Mutating a nanobody against a nuclear transport factor 2 family protein

The target is a nuclear transport factor 2 family protein from Bacteroidota.

Target sequence: METTKTTESIAELTRKGTCIEFFSAYQDLDTERMINLATPEATVSFQPLGEGGKGLFREFGKAVWGLLMDCFPDIDNTVDSMYSEDDTVTCKVAIFGTQEKEFMGLPSKGLKFNSDHIFVFRFDENDKITDVSINWNHENFVAQLTGA

Starting nanobody, numbered sequentially along the chain: QVQLVETGGGLVQPGGSLRLSCTASGFNFSYYSMNWVRQAPGKGLEWLSGISAYRGYTYYADSVKGRFTISRDNAKNTLYLQMNSLQPDDTAVYFCAKIRRKLRILSRNGPNDIWGQGTQVTVSS

Folding the sequences together gives this model.
Amino acid sequence: METTKTTESIAELTRKGTCIEFFSAYQDLDTERMINLATPEATVSFQPLGEGGKGLFREFGKAVWGLLMDCFPDIDNTVDSMYSEDDTVTCKVAIFGTQEKEFMGLPSKGLKFNSDHIFVFRFDENDKITDVSINWNHENFVAQLTGA
Amino acid sequence: QVQLVETGGGLVQPGGSLRLSCTASGFNFSYYSMNWVRQAPGKGLEWLSGISAYRGYTYYADSVKGRFTISRDNAKNTLYLQMNSLQPDDTAVYFCAKIRRKLRILSRNGPNDIWGQGTQVTVSS
Repeated sequence: METTKTTESIAELTRKGTCIEFFSAYQDLDTERMINLATPEATVSFQPLGEGGKGLFREFGKAVWGLLMDCFPDIDNTVDSMYSEDDTVTCKVAIFGTQEKEFMGLPSKGLKFNSDHIFVFRFDENDKITDVSINWNHENFVAQLTGA
Repeated sequence: QVQLVETGGGLVQPGGSLRLSCTASGFNFSYYSMNWVRQAPGKGLEWLSGISAYRGYTYYADSVKGRFTISRDNAKNTLYLQMNSLQPDDTAVYFCAKIRRKLRILSRNGPNDIWGQGTQVTVSS
């Protein structure tokens, strides 16, 4: 099905489709498909990590997602909603997995996490990703992986 | 709540055709790749076909390629399998499933997988 509502523009539908492809590629553990949806200059911000969580989408983003896939080999996601406004699409996404290796200083206890994330994707006129801002409850994430 | 319901199974003669439908509810069907899987009597699960969410790319196991056609209608939250040239070896319970394409693991115990109850297809003269 091409259109979910008669009020959405072609650009809005294309951008939502790009977000779907991003999360499908993430489910497939395919970082190349993920980064190929963005411009070369695109940026990413993992907001709870502050300044250390910012970088180029195709370099820093790829590295972070690659590390997640290595440490949580069963990592997966469920996209709960997508909302398009102006040049952005905001996605509510549950991300979940089982820790099998030390991740960012957290020793593996073999525990599971399930964490709600907000992804805000920004697009250019060619419907390519130019920025992704990602937020989640970091304290809750850490608590799940440490048993606290 | 979250549910997949298959219909369209039944008894058919060899060489015949059936169309299976799968109606989804309780999740955003259009966001996910969908699959058909079957289980023949006394056998394990066999992945048959998949279709991607947005672009509608289709994939088939060699055993059904050219005979089966997967499709979807996101407006109706419905997945389809058109089965032609059916043979007795196609006799099985057919399931629609939301499963990860890379992890097409056939245990039905995947933590985030959604499976229907299945519909029986019997091909007999």

All structures and binding effects described here are computed predictions, and none has been measured.

Round 1 tries Arg100Glu in the binder's CDR3. The arginine hydrogen bonds to the backbone of target Gln27 and Ile75 and rests against Gln27 and Asp76. The variant ranks lower than the starting design. It has no reliable pose, so its new contacts are unknown. A glutamate side chain cannot donate hydrogen bonds as arginine does, and it would bring negative charge close to target Asp76, so both effects probably count against it.

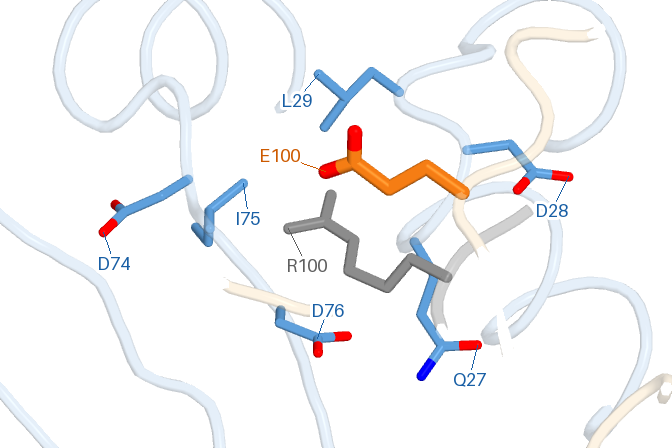
Arg100Glu near target Gln27, Ile75 and Asp76, with the old side chain in gray, the new one in orange and target residues in blue. Only one of the repeated predictions is pictured each time, with dashes for its possible hydrogen bonds; a bond that most other predictions lack is treated as absent in the text.

Round 2 makes Tyr31Phe in CDR1, where the tyrosine lies against target Val79, Ser81 and Met82. This mutation is predicted to be damaging. The complex cannot be modelled with confidence, but since only the hydroxyl is removed, that group may matter in a way the packing contacts do not reveal.

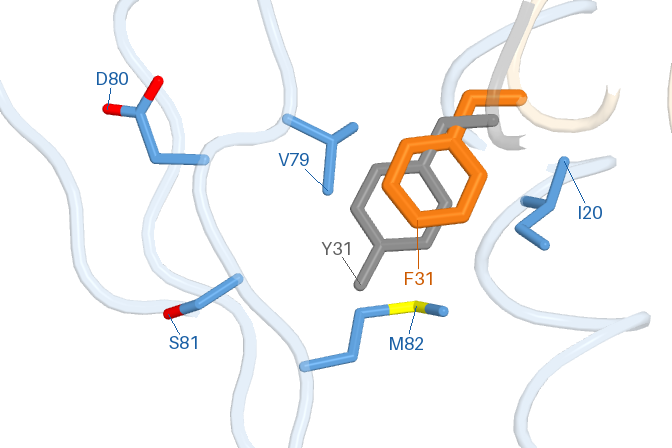
Tyr31Phe beside target Ile20, Val79, Ser81 and Met82.

Round 3 tests Tyr31Val, replacing the same ring over target Val79, Ser81 and Met82 with a small branched side chain. The variant is predicted to bind more weakly, and no dependable pose emerges. Taken with the phenylalanine result, this suggests that hydrophobicity alone is not enough and that the site favors tyrosine's full length and polar tip.

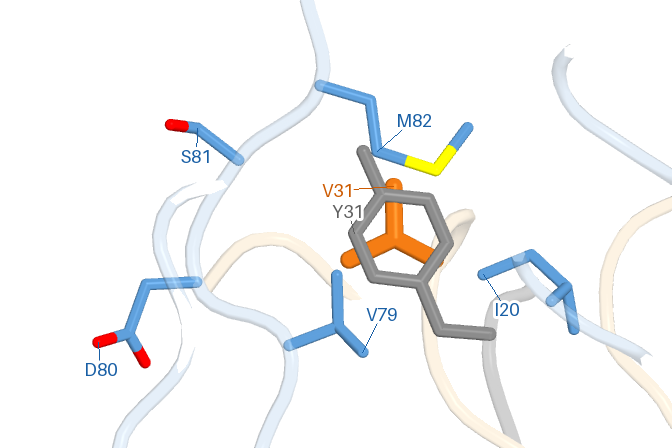
Tyr31Val beside target Ile20, Val79, Ser81 and Met82.

Round 4 introduces Ile105Leu at a CDR3 position with no consistent target contact. It ranks lower, and the binder's placement becomes uncertain. The contacts do not explain this, although moving the side chain's branch point could alter the shape of the loop.

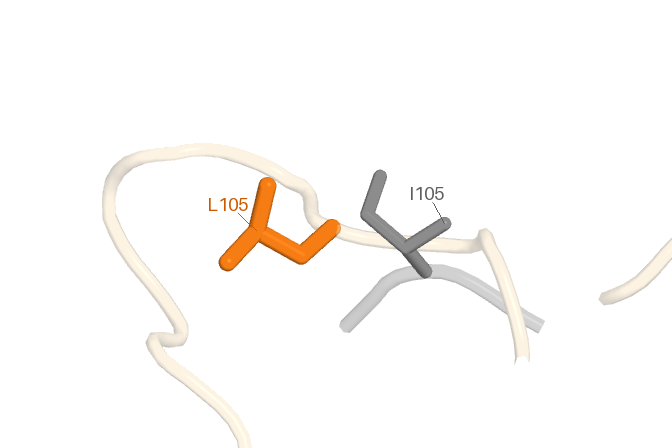
Ile105Leu, with no target residue near enough to be drawn.

Round 5 makes Asn112Asp in CDR3, where the asparagine sits against Phe96 on a target strand. Weaker binding is predicted, so the starting sequence remains the working design. There is no trustworthy pose to inspect. The two side chains are almost the same shape, which points to the new charge or the lost hydrogen bond donor, plausibly because target Asp76 is nearby.

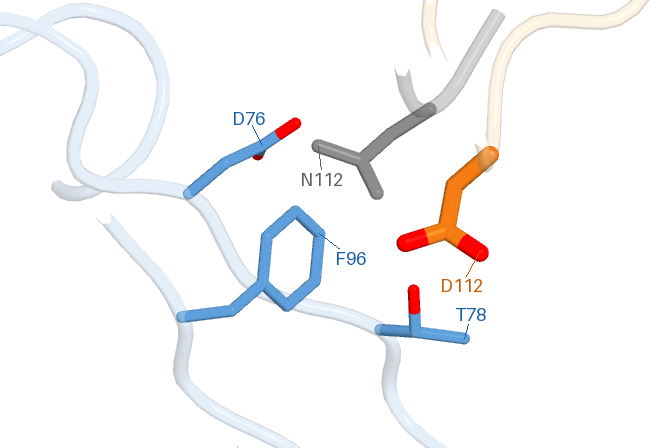
Asn112Asp with target Asp76, Thr78 and Phe96.

Round 6 tries Arg55Leu in CDR2, where the arginine has no lasting contact with the target. The variant ranks far higher and becomes the working design. Leu55 lies against Glu21 on a target helix and hydrogen bonds to it through its own backbone, and the binder's pose shifts. Binder Ser52 gains a hydrogen bond to Glu21, binder Ser33 gains one to target Asp28, and binder Tyr32 settles against target Gln27. In exchange, binder Asn28, Tyr32 and Arg100 lose their hydrogen bonds to the backbone of target Asp80, Val79 and Gln27, respectively.

Charge alone would have suggested keeping an arginine near a glutamate. A likely explanation is that the shorter, less flexible leucine fits against the nonpolar stem of Glu21 and lets CDR2 seat itself on the helix, where other binder groups supply the hydrogen bonds.

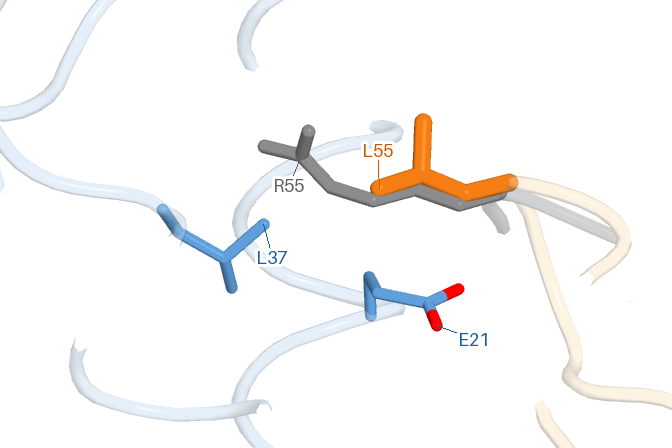
Arg55Leu near target Glu21 and Leu37, with the old binder superimposed on the new pose.

Round 7 makes Leu55Ile, changing the leucine that contacts target Glu21 through both packing and a backbone hydrogen bond. The mutation is predicted to be severely damaging, and it leaves no convincing pose. Isoleucine is similarly hydrophobic but branches right next to the backbone, where it may crowd that hydrogen bond. Shape seems to matter a great deal here.

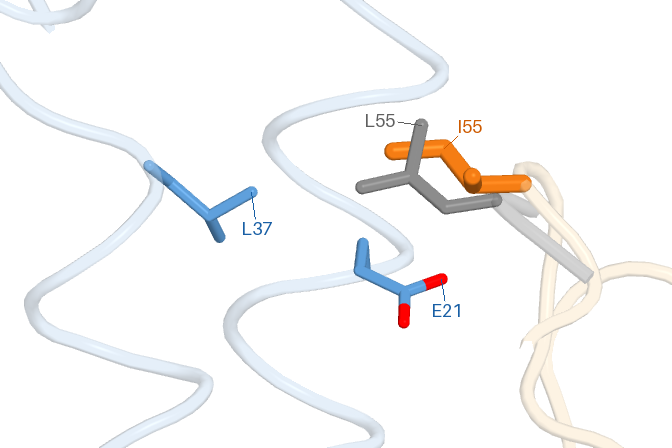
Leu55Ile near target Glu21 and Leu37, with the variant superimposed on the earlier design's pose.

Round 8 moves one residue along to Tyr54Asn. The tyrosine covers target Gly17, and its backbone hydrogen bonds to target Glu21. This variant ranks far lower than the working design and cannot be placed reliably. Glycine leaves an open patch on a helix that a flat ring can lie against, and the small, polar asparagine probably cannot cover it.

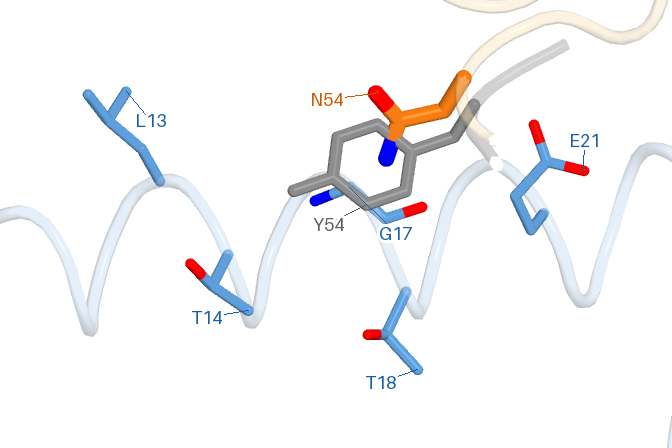
Tyr54Asn with target Leu13, Thr14, Gly17, Thr18 and Glu21.

Round 9 tests Tyr54Ile, putting an aliphatic side chain in place of that ring over target Gly17. Much weaker binding is predicted, again without a dependable pose. With both a polar and a nonpolar replacement faring badly, the broad aromatic face is the likely requirement.

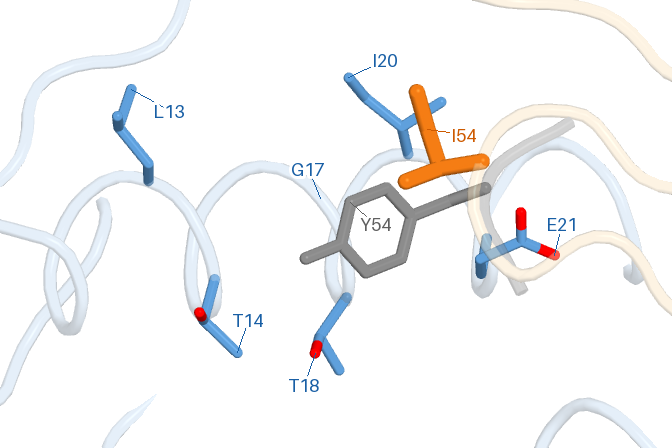
Tyr54Ile with target Thr14, Gly17, Ile20 and Glu21.

Round 10 introduces Ala53Tyr in CDR2, where the alanine only grazes target Ile20, Glu21 and Ser24. It ranks far lower, and the modelled complex is too uncertain to give contacts. The alanine probably faces the helix across a narrow gap, so a tyrosine would push the loop away. Light contact does not necessarily mean there is room to grow.

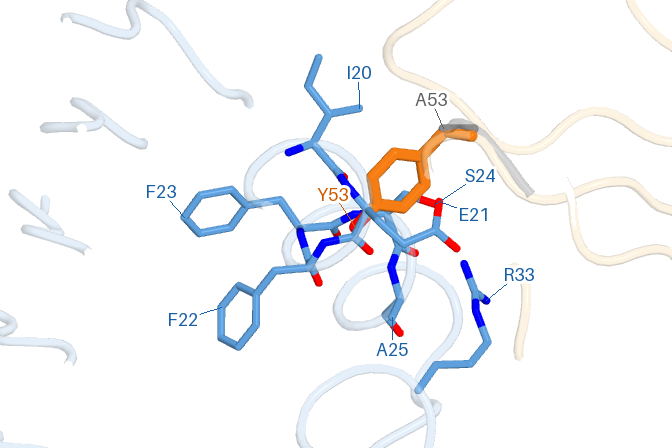
Ala53Tyr near target Ile20, Glu21, Ser24 and Arg33, with the variant superimposed on the earlier design's pose.

Round 11 makes Ser30Phe in CDR1, at a serine that just brushes target Ile20. The change is predicted to be strongly damaging. No reliable pose results, so the cause is unclear. Although phenylalanine is a reasonable chemical partner for isoleucine, the ring may not fit here, or the loop may depend on a small polar residue.

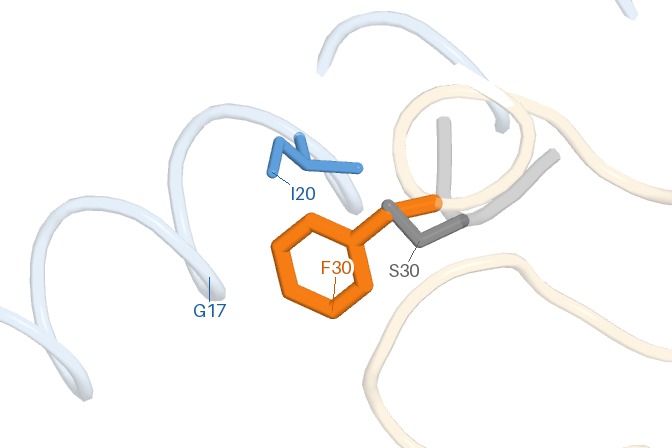
Ser30Phe with target Gly17 and Ile20.

Round 12 tries Ser33Thr in CDR1, where the serine hydrogen bonds to target Asp28. The variant is predicted to bind more tightly, and the working design now carries Ser33Thr + Arg55Leu. Thr33 keeps the hydrogen bond and also packs against Asp28. Binder Arg100 regains its hydrogen bond to the backbone of target Gln27 and forms a salt bridge with target Asp76, while giving up packing against Gln27 and Asp74. The added methyl group probably fills a little space and steadies the hydroxyl, and the adjustment around Arg100 may contribute too.

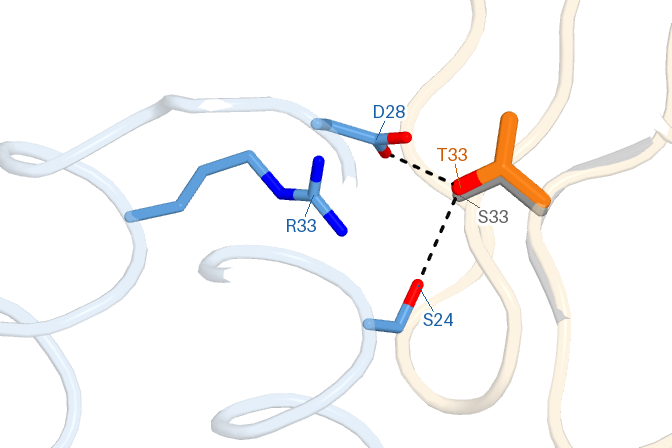
Ser33Thr with target Ser24, Asp28 and Arg33.

Round 13 makes Arg101Leu in CDR3. This arginine lies near the like-charged target Arg33 in the starting design, but has no persistent target contact in the working design. The mutation is predicted to be tolerated, ranking about the same, and is not carried forward. Leucine finds no regular partner either, which probably explains why so different a side chain has so little effect.

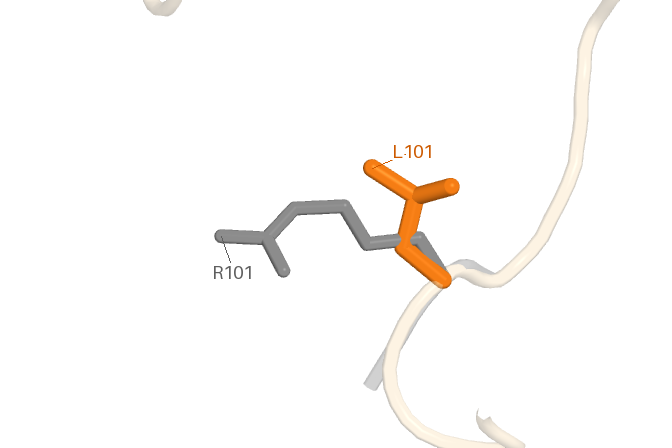
Arg101Leu, with no target residue near enough to be drawn.

Round 14 tests Asn112Tyr. In the working design, this asparagine hydrogen bonds to target Asp76. The variant ranks far lower. Tyr112 leans on target Phe96 but makes no bond to Asp76, and binder Tyr57 loses its packing against target Arg33. The aromatic contact apparently does not repay those losses, and the bulky ring may nudge the binder out of position. As with aspartate earlier, the result suggests a preference for a compact, neutral hydrogen bond donor.

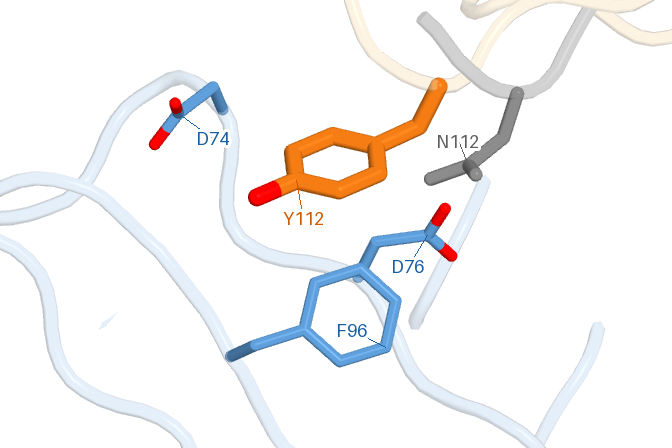
Asn112Tyr with target Asp74, Asp76 and Phe96.

Round 15 makes Arg100Asn. The arginine now hydrogen bonds to the backbone of target Gln27, Asp74 and Ile75, and meets Asp76 through both packing and a salt bridge. The variant is predicted to bind more weakly, so arginine stays. Asn100 makes only glancing contact with Gln27 and Ile75. Binder Tyr57 also comes off target Arg33, and binder Asn112 loses its hydrogen bond to Asp76. Like glutamate, asparagine probably lacks the reach and positive charge this site favors.

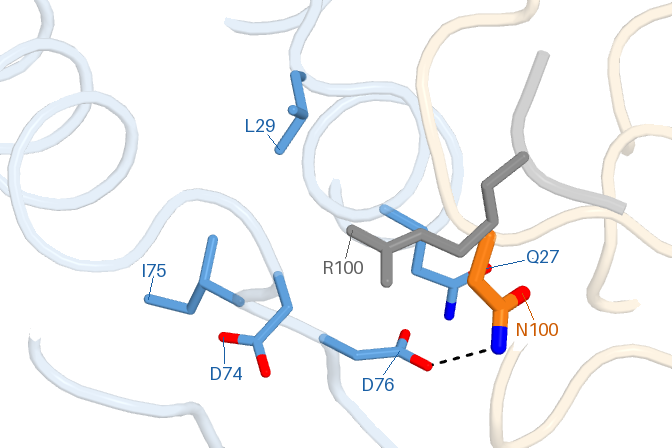
Arg100Asn with target Gln27, Leu29, Asp74, Ile75 and Asp76.

The best design overall is Ser33Thr + Arg55Leu. It ranks far higher than the starting nanobody, and its interface is predicted with moderate confidence.

Final sequence: QVQLVETGGGLVQPGGSLRLSCTASGFNFSYYTMNWVRQAPGKGLEWLSGISAYLGYTYYADSVKGRFTISRDNAKNTLYLQMNSLQPDDTAVYFCAKIRRKLRILSRNGPNDIWGQGTQVTVSS

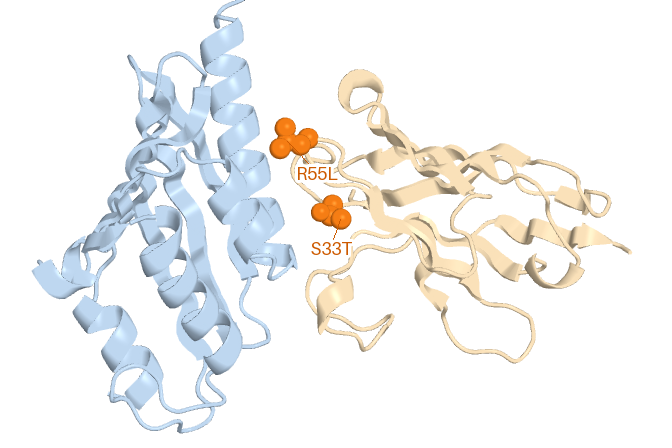
The whole final complex, with the target in pale blue, the binder in pale orange and the changed side chains, Thr33 and Leu55, as orange spheres.

The predictions favor a binder that fits closely along the target's helical surface from Gly17 to Asp28. In CDR2, that means an aromatic Tyr54 over target Gly17, a small Ala53, and Leu55 against target Glu21, which also takes hydrogen bonds from binder Ser52 and the loop backbone. In CDR1, they favor Thr33 for both bonding and packing with target Asp28, and Tyr31 on the hydrophobic patch of target Ile20, Val79 and Met82, though alternatives at 31 are tested only before the pose shifts. In CDR3, they favor the long, positive Arg100, which reaches the target backbone and Asp76, supported by a neutral Asn112. Binder Tyr32, Tyr57 and Lys102 add packing against target Gln27, Arg33 and Leu29, respectively, but their preferences are untested.

The predictions argue against acidic side chains near target Asp76, bulky rings at binder positions 30, 53 and 112, and smaller replacements for Tyr31, Tyr54 or Arg100. Position 101 accepts leucine without benefit. Even conservative swaps deserve care, since Tyr31Phe and Ile105Leu are predicted to be damaging, and Leu55Ile severely so.